The target was the bacterial coenzyme PQQ synthesis protein D (PqqD): MKNKTKTRKLSANYMDIVFIKNADIQWRVKENGIVEVDMVNKGFFNSIAQKFFHRPRVSHIALDKYGTTLWLALDGTATVNDVLEKMKEAFPEEQDKMLNRVVQFLTTLESWKFISR

The starting binder was a nanobody, numbered sequentially along its chain: QVQLVESGGGLVQAGGSLKVSCAASGRTLSTYTMAWFRQAPGKEREFVSGIVPEGLTAYADSVKGRFTISRDNTKNTVSLQMDSLKPEDTAVYYCAARSGNIIGFFFPEYYSYWGQGTQVTVSS

Predicted structure:
């Protein structure tokens, strides 16, 4: 039983899912147009670095140009299909690979709890 | 410039375990995003697992729960522990790297540096 795509074991109606950014995730658009996302460190390195120095709580993670475009397309109403079409418009010479890229990135962001359905 | 060398491949029976490792020379990998890809005969190279500098990991659905990626910054290596191996896991396994605390699509074109691969063969 297959969805419209063979990229992964996609559930039925995966293209209709609306992913929501986790409200606890702080992010911004930098002057160069790239999205930067804050990730809270779990303290693994902080525990090792018990040296009376400052323990960083937040790491700043840049999204590449594809991740930036995808992240900004997640407006609270866009379906996976809407995001895919936005990505195809933004990167027209890469359209034949875009479905796989979108699904992989959304799956990864979901696993990291940056987004949810 | 980074050079990547995979090791640890071999022949193993289905249900068995194997660990492949990727050693880097030329630069410290602690600030690199690292990934494992694999390619079976007649198939396209596919993403298996990745790890970013901050320790977040990603897995292809087909290996989730069976494979574990890890990084050892003191040995400048990244490893893939493969448990519960199946014949469909048979492939050449490649280590790949991209500098920076930058995440993107986990597709082969994202990565700048590649090893030459190590063969993993799972017999039934």
């Amino acid at each position: 039983m297959k969805n419209k795509t063979k990229t992964r074991k996609l559930s039925a109606n995966y293209m209709d899912i609306v992913f929501i950014k986790n409200a606890d995730i702080q992010w911004r658009v930098k002057e160069n147009g790239i999205v930067e996302v804050d990730m809270v460190n779990k303290g693994f390195f902080n525990s090792i670095a018990q040296k009376f120095f400052h323990r960083p709580r937040v790491s700043h993670i840049a999204l590449d140009k594809y991740g930036t475009t995808l992240w900004l397309a997640l407006d609270g109403t866009a379906t996976v299909n809407d995001v895919l079409e936005k990505m195809k418009e933004a990167f027209p010479e890469e359209q034949d690979k875009m479905l796989n890229r979108v699904v992989q990135f959304l799956t990864t962001l979901e696993s990291w709890k940056f987004i949810s359905r | 410039q980074v050079q990547l060398v995979e090791s640890g491949g071999g022949l193993v029976q289905a249900g068995g375990s194997l660990k492949v490792s990727c050693a880097a020379s030329g630069r410290t990998l602690s600030t690199y995003t690292m990934a494992w890809f694999r390619q079976a005969p007649g198939k396209e190279r596919e993403f298996v697992s990745g790890i970013v500098p901050e320790g977040l990991t990603a897995y292809a659905d087909s290996v989730k729960g069976r494979f574990t990626i890890s990084r050892d910054n003191t040995k400048n290596t990244v490893s893939l522990q493969m448990d519960s191996l199946k014949p469909e896991d048979t492939a050449v396994y490649y280590c790949a790297a991209r500098s920076g605390n930058i995440i993107g699509f986990f597709f082969p074109e994202y990565y700048s540096y590649w090893g030459q691969g190590t063969q993993v063969t799972v017999s039934s």

All structures and binding effects described here were computed, not measured.

Given F106R, the binder was predicted to bind worse than the starting design. In CDR3, F106 had rested against the target's helical residues Q104 and T108. Arginine hydrogen-bonded to them, but the pose shifted and binder I103 lost its backbone bond with target A62. The new polar contacts apparently did not make up for the disruption.

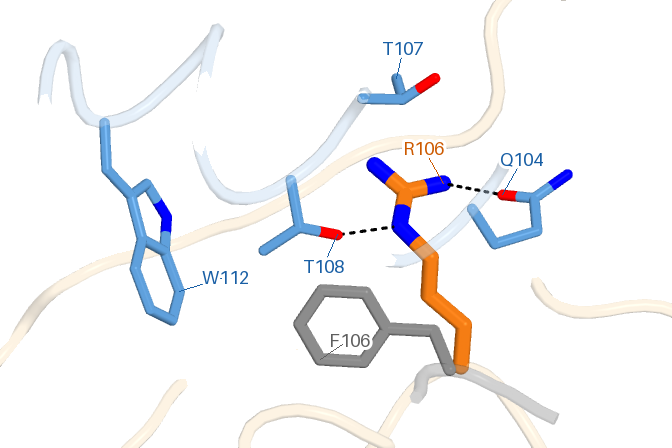
F106R near target Q104, T107, T108 and W112, with the old side chain gray, the new one orange and target residues blue. The close-ups each come from a single predicted structure, whose polar contacts are dashed; the text counts only contacts that most of the models share.

The F105I variant was a worse predicted binder than the running best, still the starting design. Neither side chain at this CDR3 position touched the target steadily, so direct contacts did not explain the result. Among the indirect changes, binder I103 again lost its backbone bond with target A62.

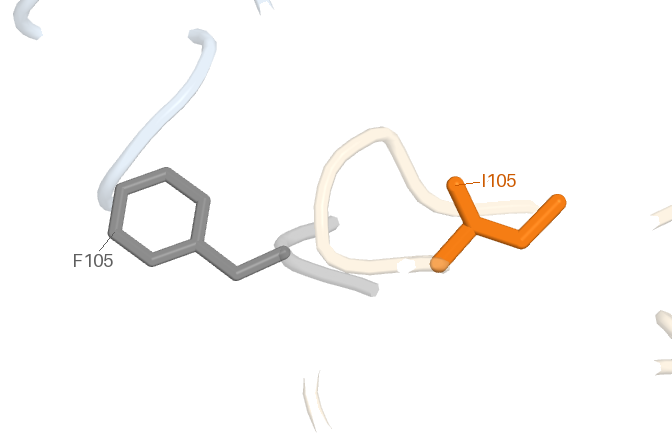
F105I, with the old binder laid onto the new pose and no target residue close enough to draw.

With T28S+V52I+E54S, the binder was expected to bind more readily, and this variant became the running best. In CDR2, I52 kept valine's contact with target W112 and also reached target I61. Binder S54 only grazed target M39, S59 and I61, giving up glutamate's hydrogen bond to S59, while position 28 in CDR1 stayed off the interface. Fuller hydrophobic packing at position 52 may have helped, but the substitutions were not tested separately.

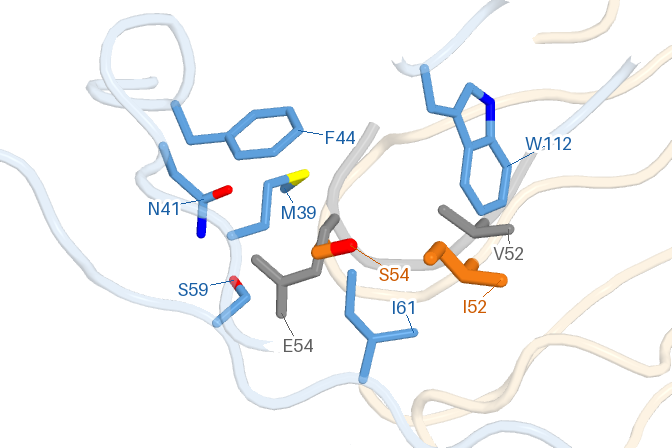
E54S and V52I near target M39, S59, I61 and W112.

Incorporating L56E+N101L+Y110D sharply reduced predicted affinity. E56 in CDR2 traded leucine's contact with target M39 for a salt bridge to K42, and D110 in CDR3 traded packing on target Y66 for a salt bridge to R101. Binder L101 could not make asparagine's hydrogen bond to the backbone of target H60. The pose shifted, and binder I103 lost its backbone bonds with target A62 and D64, which probably mattered more than the new charge pairs.

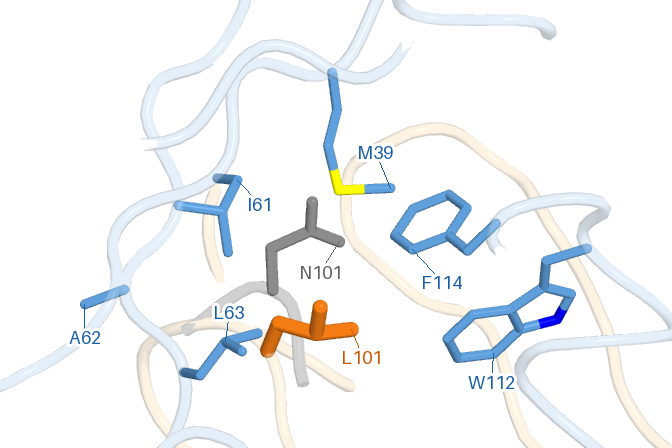
N101L near target I61, A62 and L63, with the old binder laid onto the new pose.

For Y59R+F106N+F107T, the prediction was much worse binding. In the running best, Y59 in CDR2 made a backbone hydrogen bond to target Q104, binder F106 lay against target Q104, F105 and T108, and binder F107 against target Y66 and R101. The variant could not be placed reliably on the target. Stripping hydrophobic cover from these helices was a plausible cause, though no single substitution could be blamed.

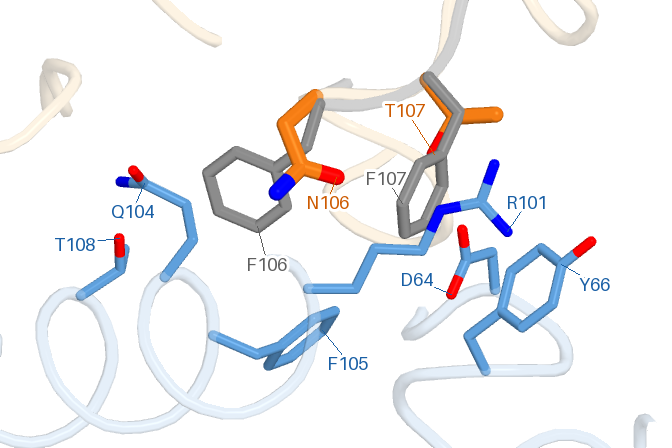
F106N and F107T near target Y66, R101, Q104 and T108, with the variant laid onto the earlier design's pose.

The computed effect of S54D+N101R+F107G on binding, judged against the running best, was a reduction. Binder D54 hydrogen-bonded to target S59, and binder R101 lay along target S59, H60 and I61 without asparagine's bond to H60. Glycine, having no side chain, lost the packing on target Y66 and R101, and binder I52 and F106 also lost contacts. These losses may have outweighed the gains along the target's strand.

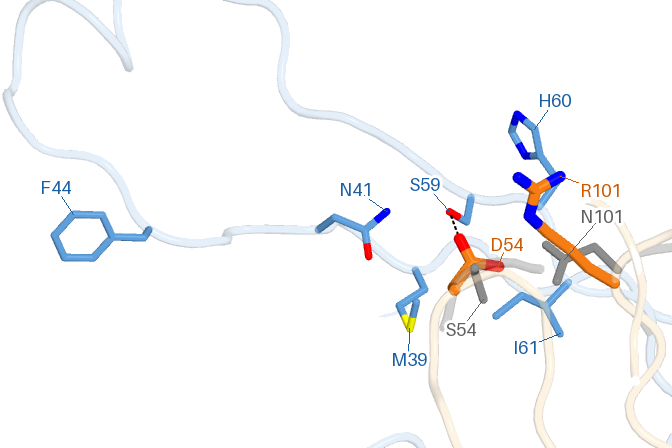
N101R and S54D near target M39, S59, H60 and I61.

Given I52R, the binder was expected to bind far worse. Isoleucine had nestled against target I61 and W112, whereas the arginine variant had no dependable pose. This nonpolar patch had accommodated valine and isoleucine, and probably offered neither room for arginine nor a partner for its charge.

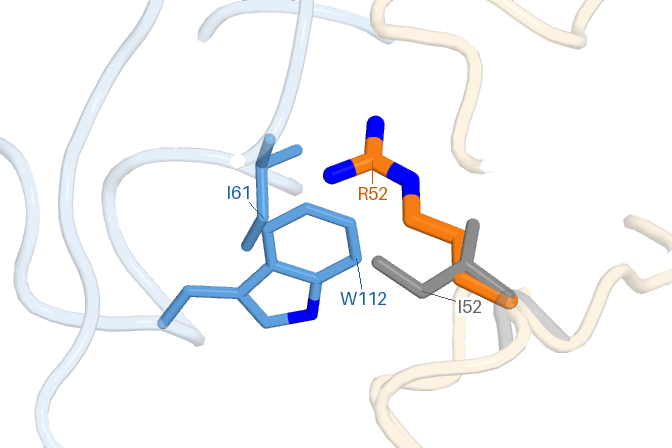
I52R near target I61 and W112, with the variant laid onto the earlier design's pose.

The A58N variant was modelled as a worse binder than the running best. The small CDR2 alanine had sat against target T108, which asparagine hardly touched. In CDR3, N101 lost its backbone pairing with target A62, and I103 lost its pairing with target A62 and D64. A larger, polar residue here seemed to disturb how the neighbouring loop was seated.

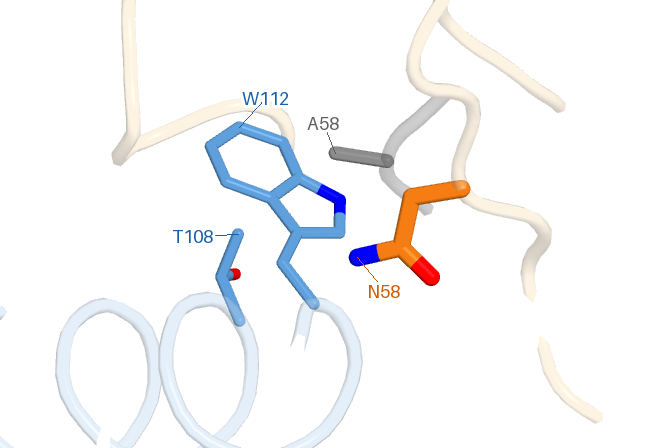
A58N near target T108 and W112.

With F107L, the binder was predicted to bind more readily, and the substitution was carried forward. Leucine kept the contacts with target Y66 and R101 while its surroundings rearranged. Binder F105 left target W112, met target Y66 and gained a backbone hydrogen bond to target D64. Binder L56 reached target F114, although binder I52 and F106 lost some packing. The smaller hydrophobic side chain may have let CDR3 settle more favorably against the helices.

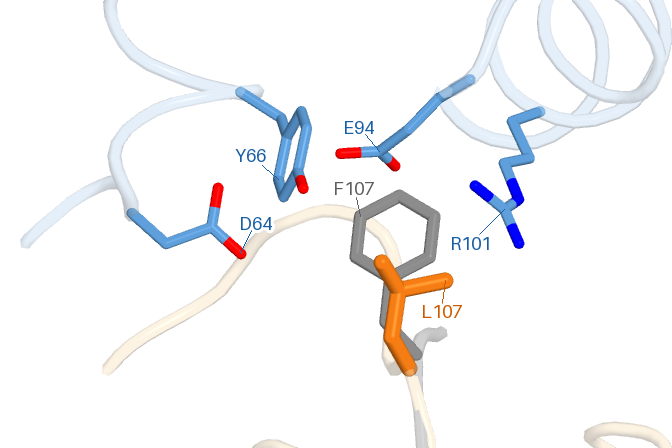
F107L near target D64, Y66, E94 and R101.

Incorporating L107N greatly reduced computed affinity. Where leucine had pressed against target Y66 and R101, asparagine only brushed target D64 and Y66. Binder F105 lost its bond to target D64, and binder I102 lost its packing, though binder F106 gained contacts. Since asparagine is close to leucine in size, the result suggested a need for nonpolar character here.

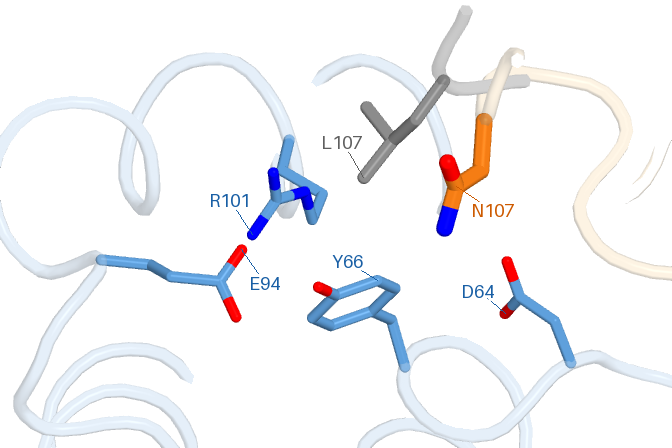
L107N near target D64, Y66, E94 and R101.

For S54L+T57S+I102V, the forecast was worse binding. Binder L54 packed against target M39, S59 and I61, which serine had only skimmed, and binder S57 kept the backbone bond to target W112. In CDR3, V102 lost isoleucine's contacts with target A62 and D64. The salt bridge from framework E44 to target K97 also disappeared, as did the bond from binder N101 to target H60. The added packing apparently did not offset these losses.

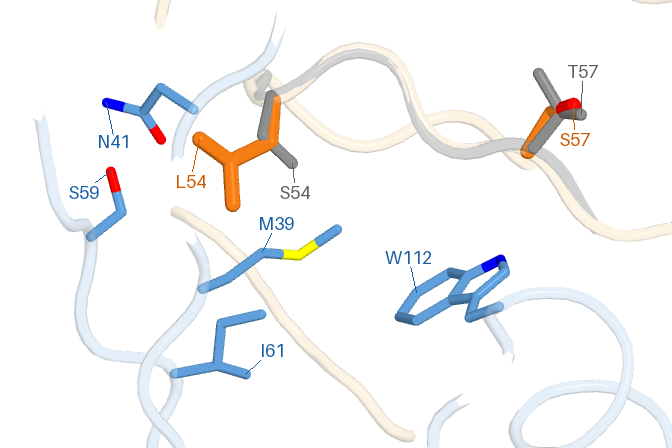
S54L and T57S near target M39, S59, I61 and W112, with the old binder laid onto the new pose.

The predicted effect of T57I on binding was an improvement, making this variant the running best. Either residue at this CDR2 position bonded to target W112 through its backbone. Elsewhere, binder Y110 replaced binder I102 in packing against target D64. These small changes did not clearly account for the gain.

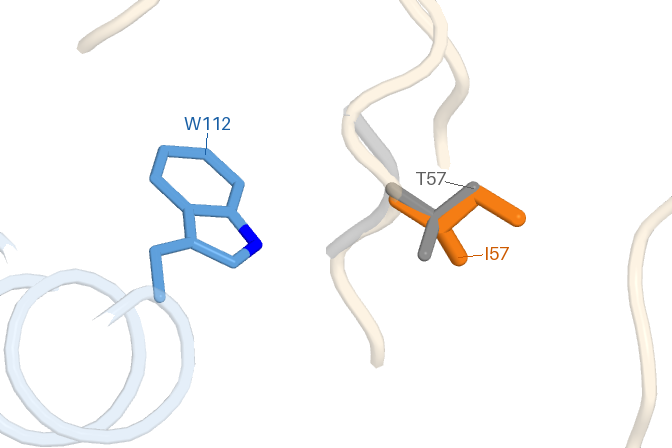
T57I near target W112.

Given L107Y, the binder was predicted to bind worse. Tyrosine kept leucine's contacts with target Y66 and R101 and added target F105. However, the binder's own F105 lost its bond to target D64 and its packing on target Y66 and M87. As with phenylalanine, a ring at position 107 seemed to keep this neighbour from its more favorable placement.

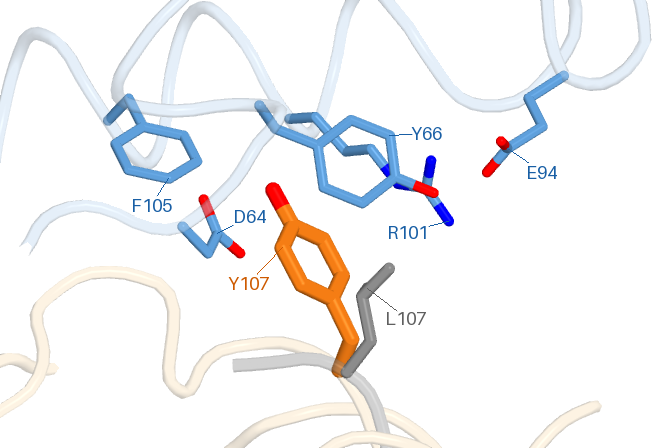
L107Y near target D64, Y66, R101 and F105.

The I103L variant was a worse predicted binder than the running best. Leucine preserved the backbone pairing with target A62 and D64 and the packing on target L63 and F105, but no longer met target I61 or W112. Because the side chains are isomers, the difference probably lay in shape, with isoleucine's branch near the backbone better suiting this hydrophobic site.

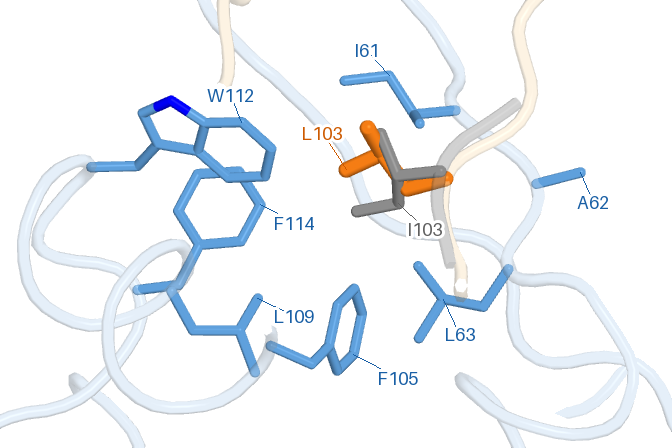
I103L near target I61, L63, F105 and W112.

Incorporating L107V lowered expected affinity. Valine still touched target R101 but lost target Y66, while binder Y110 gained a hydrogen bond to that tyrosine and left target D64. Valine was apparently too short to span the site as leucine had, so hydrophobicity alone did not seem sufficient.

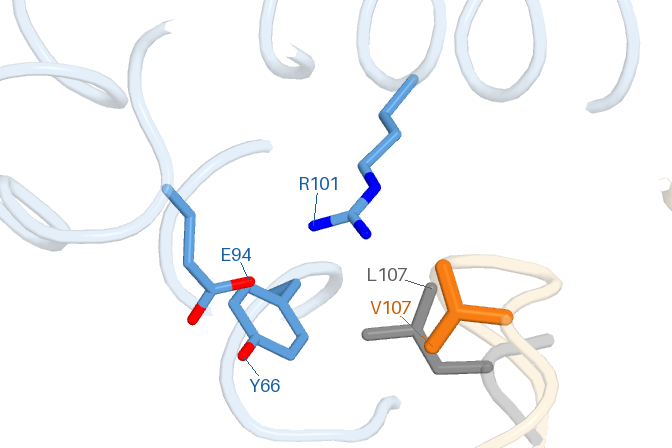
L107V near target Y66, E94 and R101.

For S112D, the prediction was weaker binding. This CDR3 position had no stable target contact before or after. Even so, binder F105 lost its hold on target D64, Y66 and M87 and met target W112 instead. The added charge may have altered the loop's conformation, but direct contacts offered no explanation.

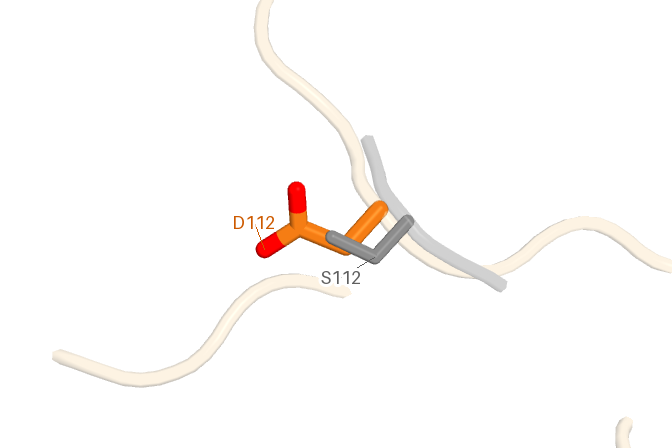
S112D, with no target residue close enough to draw.

The modelled effect of I57T+I103L+L107Y on binding, judged against the running best, was a reduction. Binder T57 kept the backbone bond to target W112, binder L103 exchanged target I61 for L109, and binder Y107 added a hydrogen bond to target D64. Meanwhile, binder F105 lost its own bond to that aspartate, and framework E44 lost its salt bridge. Each of these residues had been less favorable in a single-substitution comparison, and combining them brought no rescue.

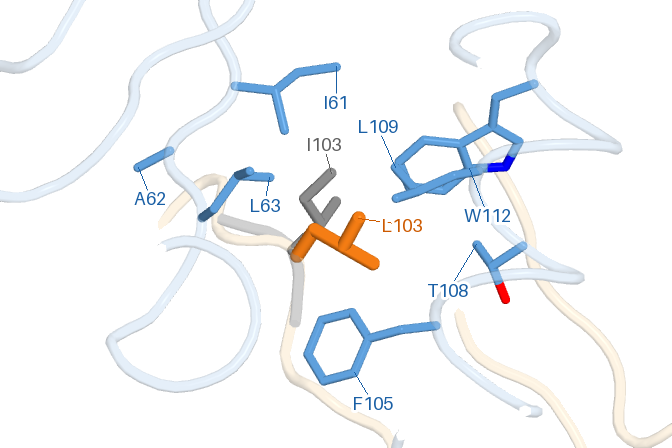
I103L near target I61, L63, F105, L109 and W112.

Given Y59L+N101K+F105Y, the binder was expected to bind far worse, and no trustworthy pose emerged. Binder Y59 had bonded to target Q104, and binder N101 to target H60 and A62. Binder F105 had been enclosed by target Y66, M87, M98, R101, V102 and F105. A hydroxyl may have been costly in that largely nonpolar pocket, but its effect could not be separated from those of the other substitutions.

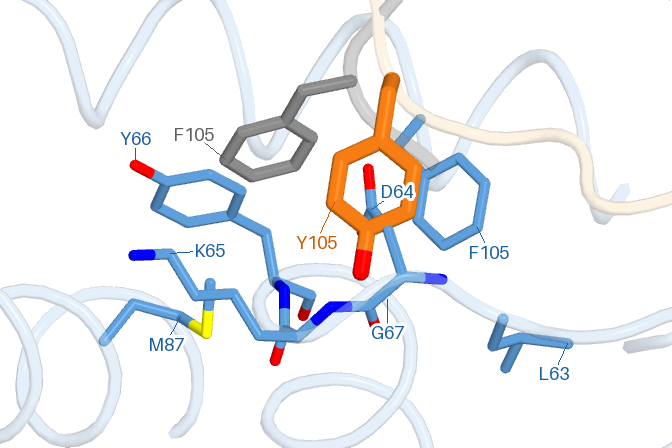
F105Y near target L63, D64, Y66, M87 and F105, with the variant laid onto the earlier design's pose.

The overall best design carried T28S+V52I+E54S+T57I+F107L. It was predicted to bind far better than the start, with a confidently modelled interface.

Its sequence was: QVQLVESGGGLVQAGGSLKVSCAASGRSLSTYTMAWFRQAPGKEREFVSGIIPSGLIAYADSVKGRFTISRDNTKNTVSLQMDSLKPEDTAVYYCAARSGNIIGFFLPEYYSYWGQGTQVTVSS

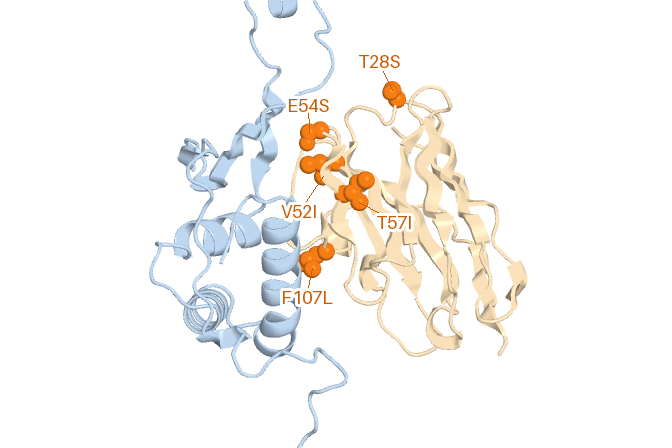
The final complex, with the target pale blue, the binder pale orange and the side chains that differ from the start as orange spheres.

Against PqqD, the predictions favored a CDR3 whose backbone paired with target A62 and D64 through binder N101 and I103. Asparagine at 101 also bonded to the backbone of target H60, and isoleucine was preferred to leucine at 103. Binder F105 filled the pocket among the target's helices, apparently helped by a medium-sized aliphatic residue at 107, where leucine outperformed aromatic, shorter and polar alternatives. In CDR2, the favored design placed hydrophobic I52 against target I61 and L56 against target M39, W112 and F114, with isoleucine at 57 and a small alanine at 58. Framework E44 and D61 added salt bridges to target K97 and R8, respectively.

The predictions disfavored arginine at binder positions 52 and 106, asparagine at 58 and 107, and aspartate at 112. More broadly, they argued against gaining a hydrogen bond, salt bridge or extra packing at the expense of CDR3's backbone pairing or the seating of binder F105.